# Substitutions in a nanobody designed against an archaeal DUF424 protein

A tyrosine set in a β-strand near the end of the chain is the landmark of this site on the target, an archaeal DUF424 family protein. The site also takes in other strand residues, some loop residues and an aromatic pair in a helix. Every structure and binding effect described here is computed, and none is measured.

Target sequence: MYLKIHGKDGKKTVAVCDCELLGRVLFGNGMKLDLKKYAGFYKGEKTQDAALIADALLNADSANLVGERCIKIALEKGFASEENVMHIGGVPHLQIYRFSP

Starting nanobody (VHH) sequence: QVQLVESGGGSVQAGGSLRLSCAASGNTFSIKAVGWFRQAPGKEREGVAALSKGTGLEYYADSVKGRFTVSLDNAKNTVYLQMNSLKPEDTALYYCAATNRRRIPRRPKESQFTYWGQGTQVTVSA

Predicted starting complex, target first:
Amino acid sequence: MYLKIHGKDGKKTVAVCDCELLGRVLFGNGMKLDLKKYAGFYKGEKTQDAALIADALLNADSANLVGERCIKIALEKGFASEENVMHIGGVPHLQIYRFSP
Amino acid sequence: QVQLVESGGGSVQAGGSLRLSCAASGNTFSIKAVGWFRQAPGKEREGVAALSKGTGLEYYADSVKGRFTVSLDNAKNTVYLQMNSLKPEDTALYYCAATNRRRIPRRPKESQFTYWGQGTQVTVSA
């Protein structure tokens, strides 16, 4: 999994992407997800450590997750529910907001 | 504050193409998502396309997918809507919209967007 933490003006955005998905362009359900053009948003440190992913999500103001492995971690740790997951070309995508109304 | 100004509207025959531009100014680095809405005469305003800034996630209404493409030029702070294979049903006033509150997860709704342009008219004749 790739883990990237973006910090700006005291706010953190976490991007997590299963490694095999980077460089793909996905289509489905009226959505397009371009992991080729926007690879730089997702391509951070490579890790398999679920605890590192969970710690990053705990401290994030928002998160974007792509792929079954990284999203399973988020669901199992209680950061989101399965109803928040959408599929784009058979690939799960999840957005998390910490302080969303 | 963010200001949005649309341009590139006009008249075209069915099957033609147009590219709409939306110049953003002000505190633009705080924008999380941008989108295009349209309102045909006598109809409610509807979301046409949207883009989650920087994440690679785009949305298209079923009526326009495969024909329309939304994009963002960060260097110019300009949002584009490329409209191909235009149909008379695409005739509407097109609005650019932006939000600094959240990234779009799914279909964009008017209530999710904080900043709005004045609109640019697109007319497609048979």

Residues are numbered sequentially along each chain, without an antibody numbering scheme. At the start, the binder's CDR2 runs alongside the target, with Gly56, Glu58 and framework Tyr60 making backbone hydrogen bonds to target Asp34, Lys32 and Gly30, respectively. In CDR3, Arg102 and Arg103 lie against the landmark, target Tyr97. Each design makes one substitution in the best design so far, initially the starting nanobody.

Design 1. L57I, in CDR2, is predicted to reduce binding. The binder's Leu57 rests against target Met31 and Leu33, but with isoleucine the complex cannot be modelled reliably. The two side chains are equally large and similarly greasy, so shape is the likely issue: isoleucine branches right next to the backbone.

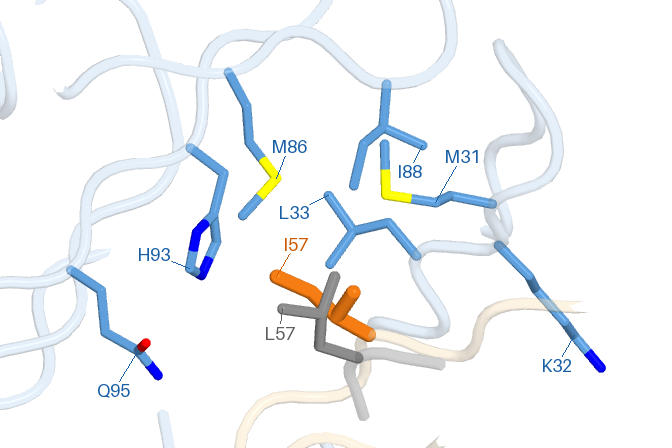
L57I with target Met31, Leu33, His93 and Gln95; in the close-ups, the old side chain is gray, the new one orange and the target's residues blue. Here and below, any dashes link polar atoms that lie close in one sampled model; the description keeps to bonds found in a majority of the models.

Design 2. If we introduce R103L in CDR3, predicted binding holds about steady. The binder's Arg103 lies against target Tyr97, whereas leucine gives up that contact and makes a backbone hydrogen bond to target Gln95. The exchange may roughly balance, and the positive charge seems dispensable. We keep the starting design.

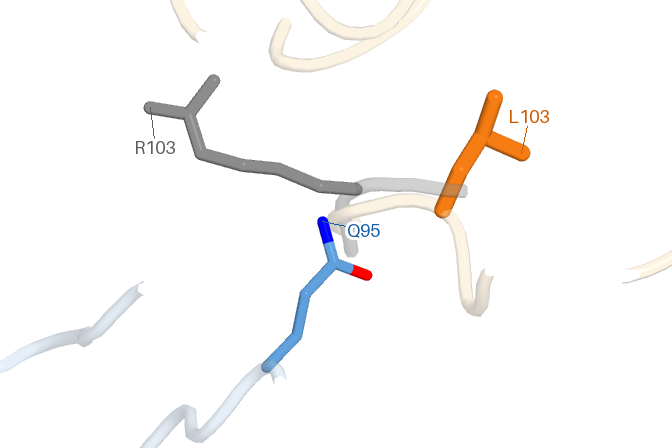
R103L with target Gln95, the old binder laid onto the new pose.

Design 3. The E58D variant, in CDR2, is modelled as a far worse binder than the best design so far. The binder's Glu58 pairs with target Lys32 through the backbone and also lies against it. With aspartate, no dependable pose emerges. The charge is unchanged, so the shorter reach or aspartate's poorer fit to an extended backbone may be responsible.

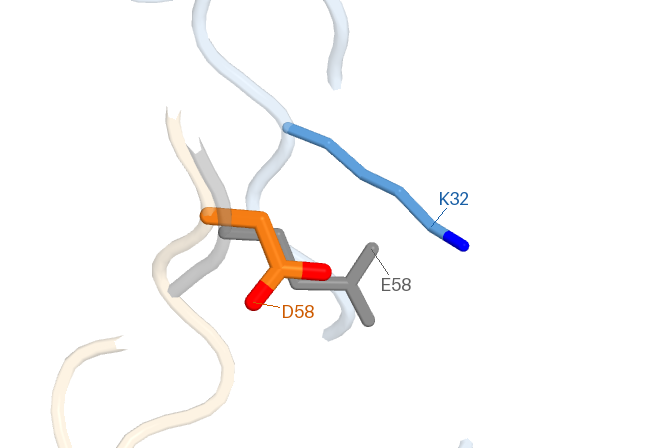
E58D with target Lys32.

Design 4. The predicted effect of T55Y, in CDR2, is to reduce binding. The binder's Thr55 sits against Phe41 in the target's helix and makes a backbone hydrogen bond to neighbouring Tyr42. The tyrosine variant's placement is uncertain, so we cannot read its contacts, but a large ring may be hard to fit where threonine sits.

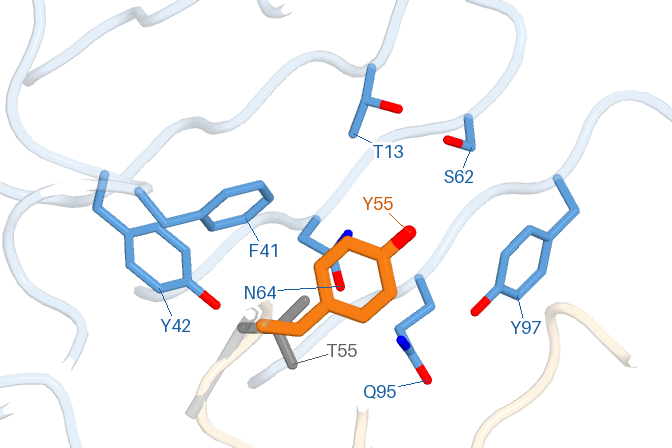
T55Y with target Phe41, Tyr42 and Asn64.

Design 5. With T55F, we see looser predicted binding. Again the binder loses the threonine that meets target Phe41 and Tyr42, and again no trustworthy pose results. Phenylalanine is tyrosine without the hydroxyl, so the two designs together point to the ring as the probable difficulty.

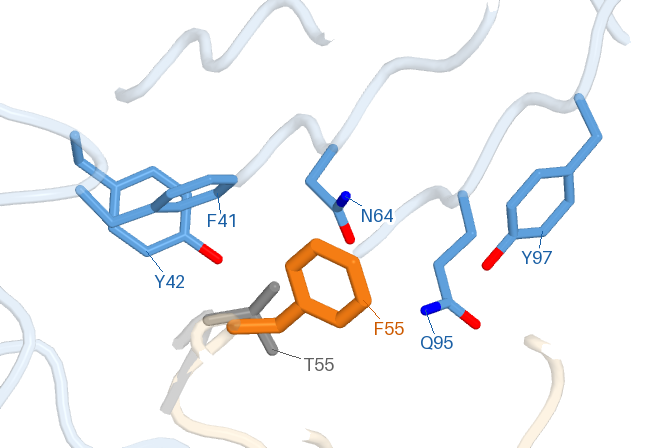
T55F with target Phe41, Tyr42 and Asn64.

Design 6. The R102G variant, in CDR3, is predicted to be a far better binder and becomes the best design so far. The binder's Arg102 lies against target Tyr97 and hydrogen-bonds to target Ser100, while glycine only grazes Tyr97. The gains come elsewhere: the binder's own Lys32 meets Tyr97, its Thr55 reaches target Asn64, and its Ile104 makes a backbone hydrogen bond to target Gln95. Removing a long side chain plausibly lets the loop and its neighbours settle against the target.

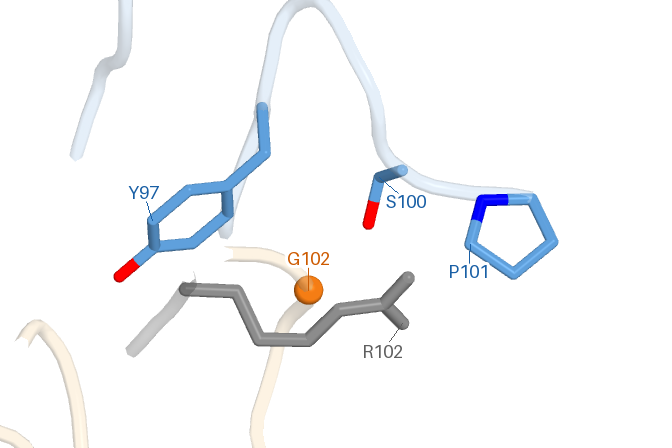
R102G with target Tyr97, Ser100 and Pro101.

Design 7. I104K, in CDR3, reduces predicted binding. The binder's Ile104 makes the backbone bond to target Gln95, but lysine keeps no steady contact, and binder Arg103 comes away from Gln95 and Tyr97. New contacts, including a hydrogen bond from binder Ser52 to Gln95, do not compensate. Isoleucine favors an extended backbone and may hold this stretch in place.

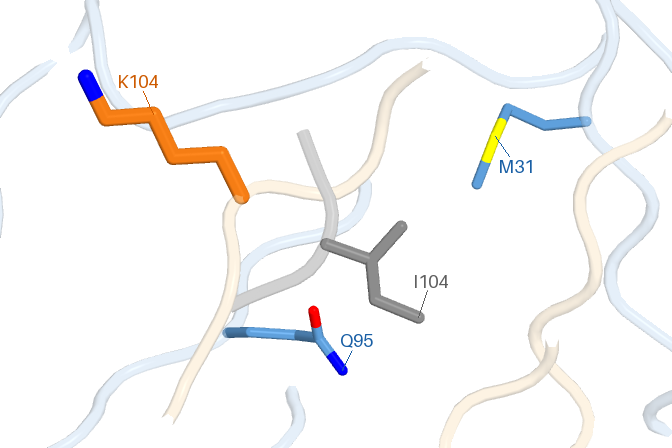
I104K with target Met31 and Gln95.

Design 8. If we introduce G56A in CDR2, the expected result is looser binding. Alanine keeps the backbone bond that Gly56 makes to target Asp34 and adds contacts with target Tyr38 and Tyr42. Binder Glu58 even gains a salt bridge to target Lys37. However, binder Thr55 loses target Phe41 and Tyr42, and binder Lys32 leaves Tyr97. Even a methyl group seems enough to shift the loop.

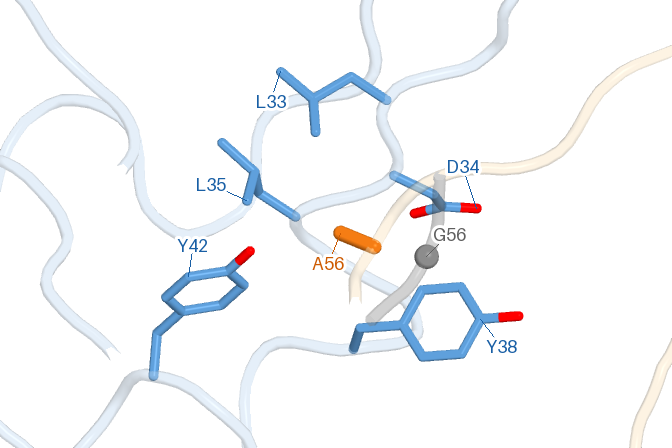
G56A with target Asp34, Tyr38 and Tyr42.

Design 9. The S52T variant, in CDR2, is computed to bind less well than the best design so far. The binder's Ser52 only brushes target Gln95 and Tyr97, and threonine brushes Gln95 alone. The backbone bond from binder Ile104 to Gln95 also disappears, suggesting that the added methyl disturbs the approach of CDR3.

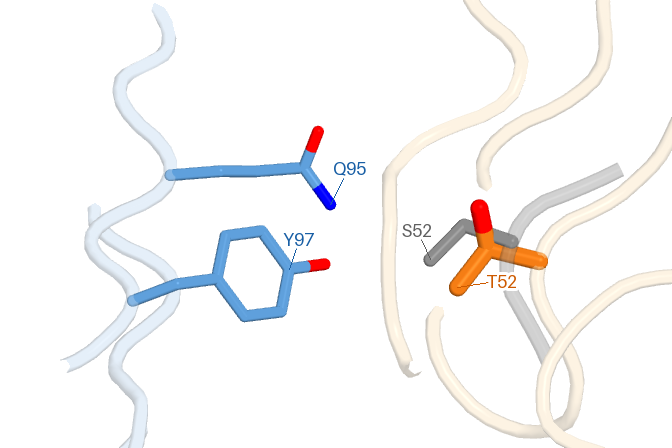
S52T with target Gln95 and Tyr97.

Design 10. What G102L does to predicted binding is weaken it. Where the binder's Gly102 hardly meets the target, leucine presses against target Ser62 and Tyr97 and makes a backbone bond to Gln95. Yet binder Lys32 loses Tyr97 and binder Thr55 loses target Asn64, both contacts that arrived with glycine. As with arginine, bulk here appears to come at other residues' expense.

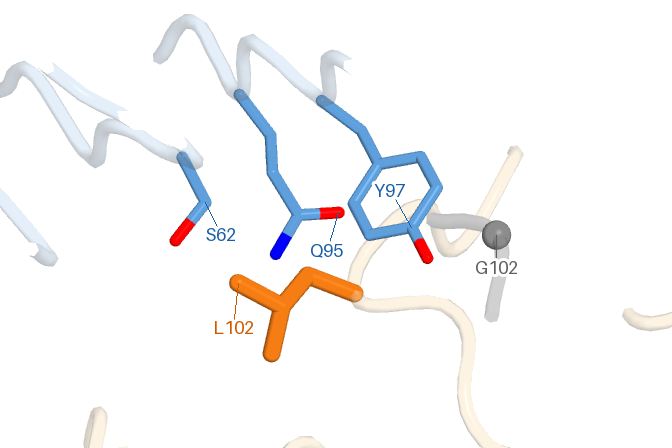
G102L with target Ser62, Gln95 and Tyr97, the old binder laid onto the new pose.

Design 11. With R101L in CDR3, predicted binding stays about level. The binder's Arg101 leans on target Phe99, while leucine finds no lasting contact, and binder Gly102 gains a backbone bond to target Gln95. The Phe99 contact thus looks replaceable. The design carrying only R102G remains the best so far.

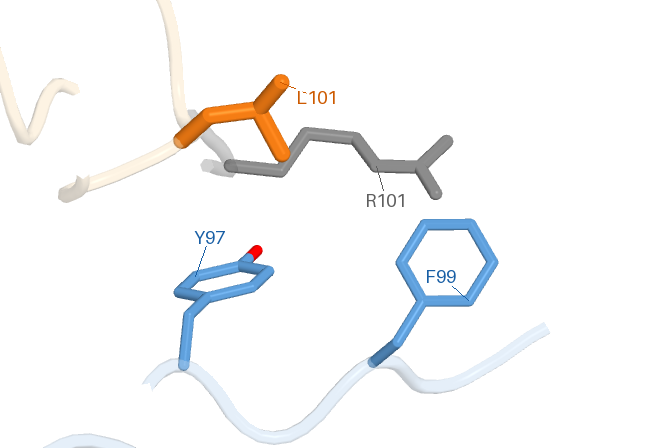
R101L with target Tyr97 and Phe99.

Design 12. The G56P variant is predicted to be a far worse binder. Proline retains glycine's backbone bond to target Asp34 and touches target Leu33, Leu35, Tyr38, Tyr42 and His93, while binder Leu57 and Glu58 gain contacts too. But binder Thr55 loses its hold on target Phe41, Tyr42 and Asn64. As with alanine, filling this space seems to dislodge the threonine, and proline's rigidity may add to the cost.

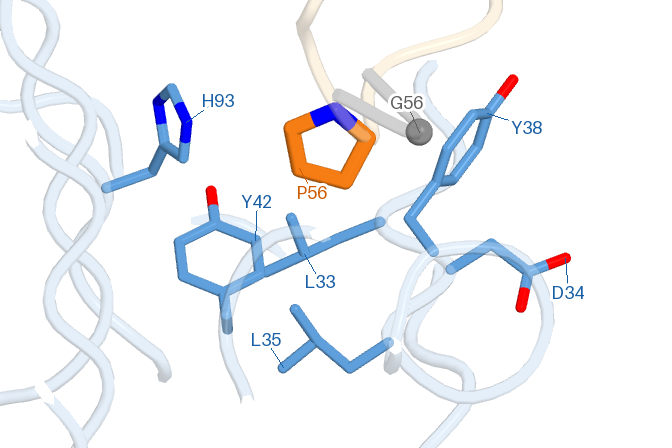
G56P with target Leu33, Asp34, Tyr38 and Tyr42.

Design 13. R101T improves predicted binding and joins R102G in the best design so far. Threonine only skims target Tyr97 and Phe99, where the binder's Arg101 rests on Phe99, and binder Lys32 loses Tyr97. These contacts do not explain the gain. Since leucine makes little difference, removing the charge is probably not enough; threonine may favor a useful loop shape.

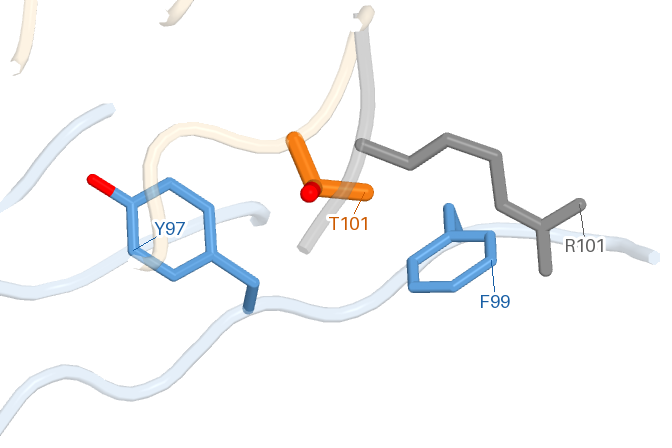
R101T with target Tyr97 and Phe99.

Design 14. If we introduce R106G in CDR3, we see essentially unchanged predicted binding. The binder's Arg106, by now resting on Asn29 in a target loop, gives way to a glycine that just brushes target Met31 and Met86. Binder Tyr59 gains contact with target Gly30. The arginine seems to contribute little, though the substitution is not carried forward.

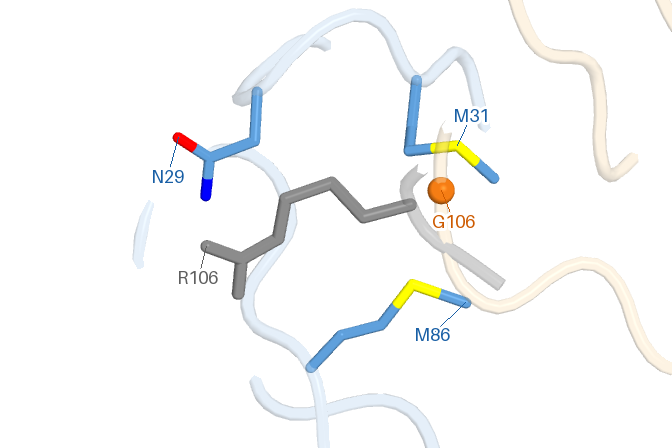
R106G with target Asn29, Met31 and Met86.

Design 15. The R103Y variant is modelled as a better binder and becomes the best design so far, keeping R101T and R102G. The binder's arginine and its replacement both lie against target Gln95 and Tyr97. A flat, fairly rigid ring may cover that amide and aromatic surface better than a flexible chain does. Leucine, which changes little in the starting design, offers no such face.

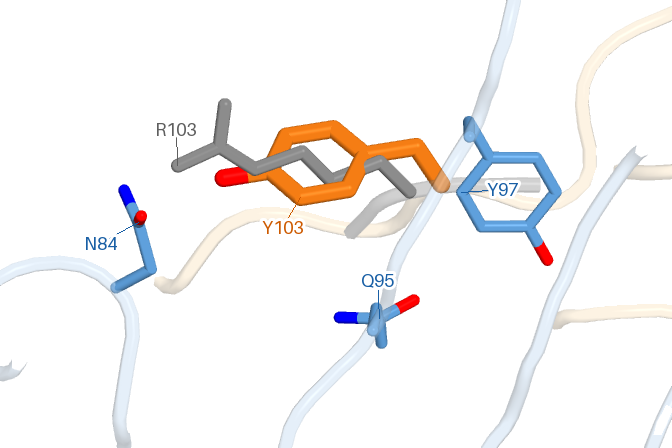
R103Y with target Gln95 and Tyr97.

Design 16. T55Y, now tried alongside the three CDR3 substitutions, sharply reduces predicted binding. Tyrosine preserves threonine's contacts with target Phe41 and Asn64 and its backbone bond to Tyr42. However, binder Leu57 loses target His93 and Gln95, which it touches in the best design so far. The ring apparently fits only by displacing nearby CDR2 residues, consistent with the earlier aromatic substitutions here.

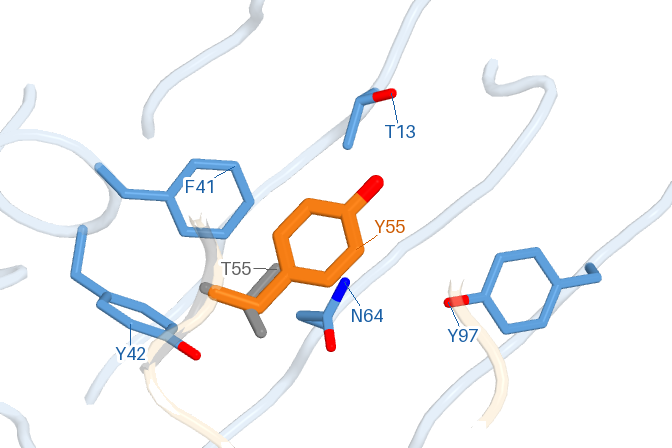
T55Y with target Phe41, Tyr42 and Asn64.

Design 17. With Y103H, the prediction is looser binding. The binder's Tyr103 spans target Gln95 and Tyr97, whereas histidine keeps only Tyr97. A ring alone is evidently insufficient, and the smaller, more polar imidazole probably cannot cover both residues.

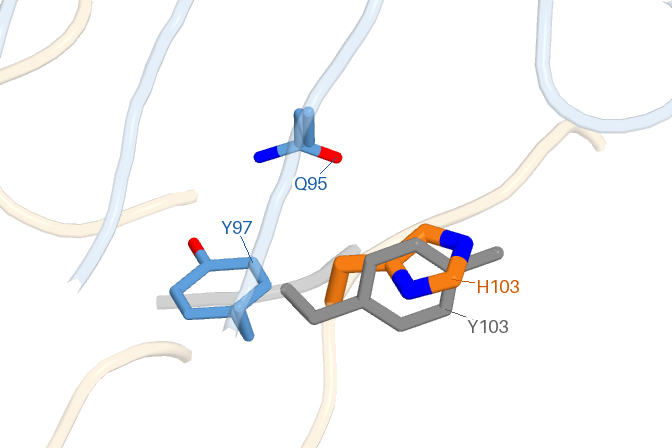
Y103H with target Gln95 and Tyr97.

Design 18. The L57G variant is expected to be a far worse binder than the best design so far. The binder's Leu57 nestles among target Met31, Leu33, His93 and Gln95, and with glycine no credible pose is found. Losing the side chain presumably leaves this patch uncovered and loosens the backbone. Taken with the isoleucine result, this suggests that both leucine's bulk and its shape matter.

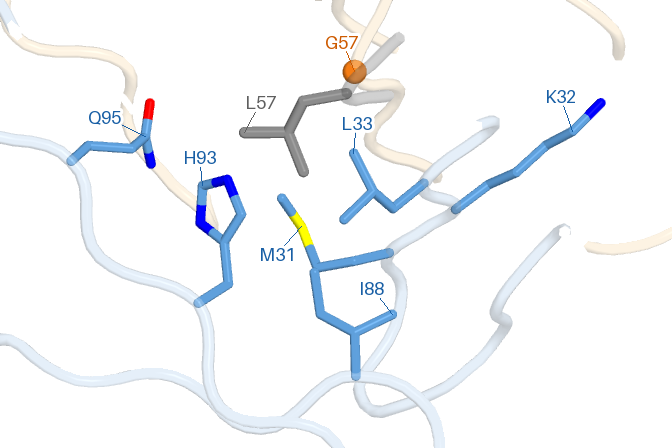
L57G with target Met31, Leu33, His93 and Gln95, the variant laid onto the earlier design's pose.

The best design overall is design 15, which carries R101T, R102G and R103Y. Its interface is modelled with confidence, and it is predicted to bind far better than the starting nanobody.

Final sequence: QVQLVESGGGSVQAGGSLRLSCAASGNTFSIKAVGWFRQAPGKEREGVAALSKGTGLEYYADSVKGRFTVSLDNAKNTVYLQMNSLKPEDTALYYCAATNTGYIPRRPKESQFTYWGQGTQVTVSA

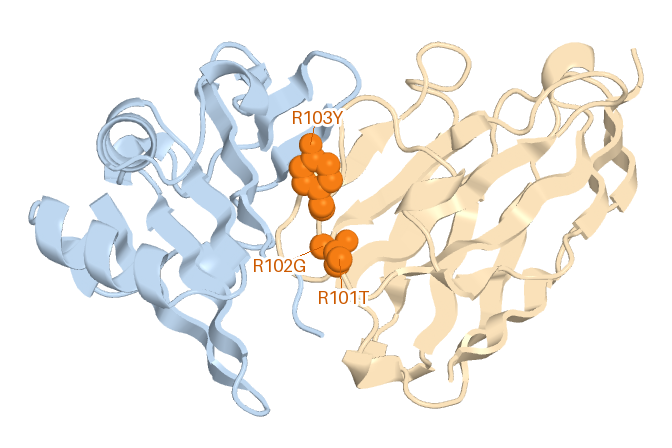
The whole final complex, with the target pale blue, the binder pale orange and the side chains that differ from the start as orange spheres.

The predictions favor a binder that pairs its backbone with the target in two places. Binder Gly56, Glu58 and Tyr60 bond to target Asp34, Lys32 and Gly30, while binder Gly102 and Ile104 bond to target Tyr97 and Gln95.

In CDR2, they favor a compact threonine at 55 against target Phe41 and Asn64, glycine at 56, and leucine at 57 on the patch around target Met31 and Leu33. Glutamate is preferred to aspartate at 58, and serine to threonine at 52. In CDR3, they favor threonine at 101, glycine at 102, a broad tyrosine ring at 103 across target Gln95 and Tyr97, and isoleucine over lysine at 104. Position 106 appears more forgiving.

The changes to avoid are aromatic rings at 55, added bulk at 56 or 102, and reshaping or removing the leucine at 57. On this target, a side chain that gains contacts of its own is often predicted to weaken binding when its neighbours lose theirs.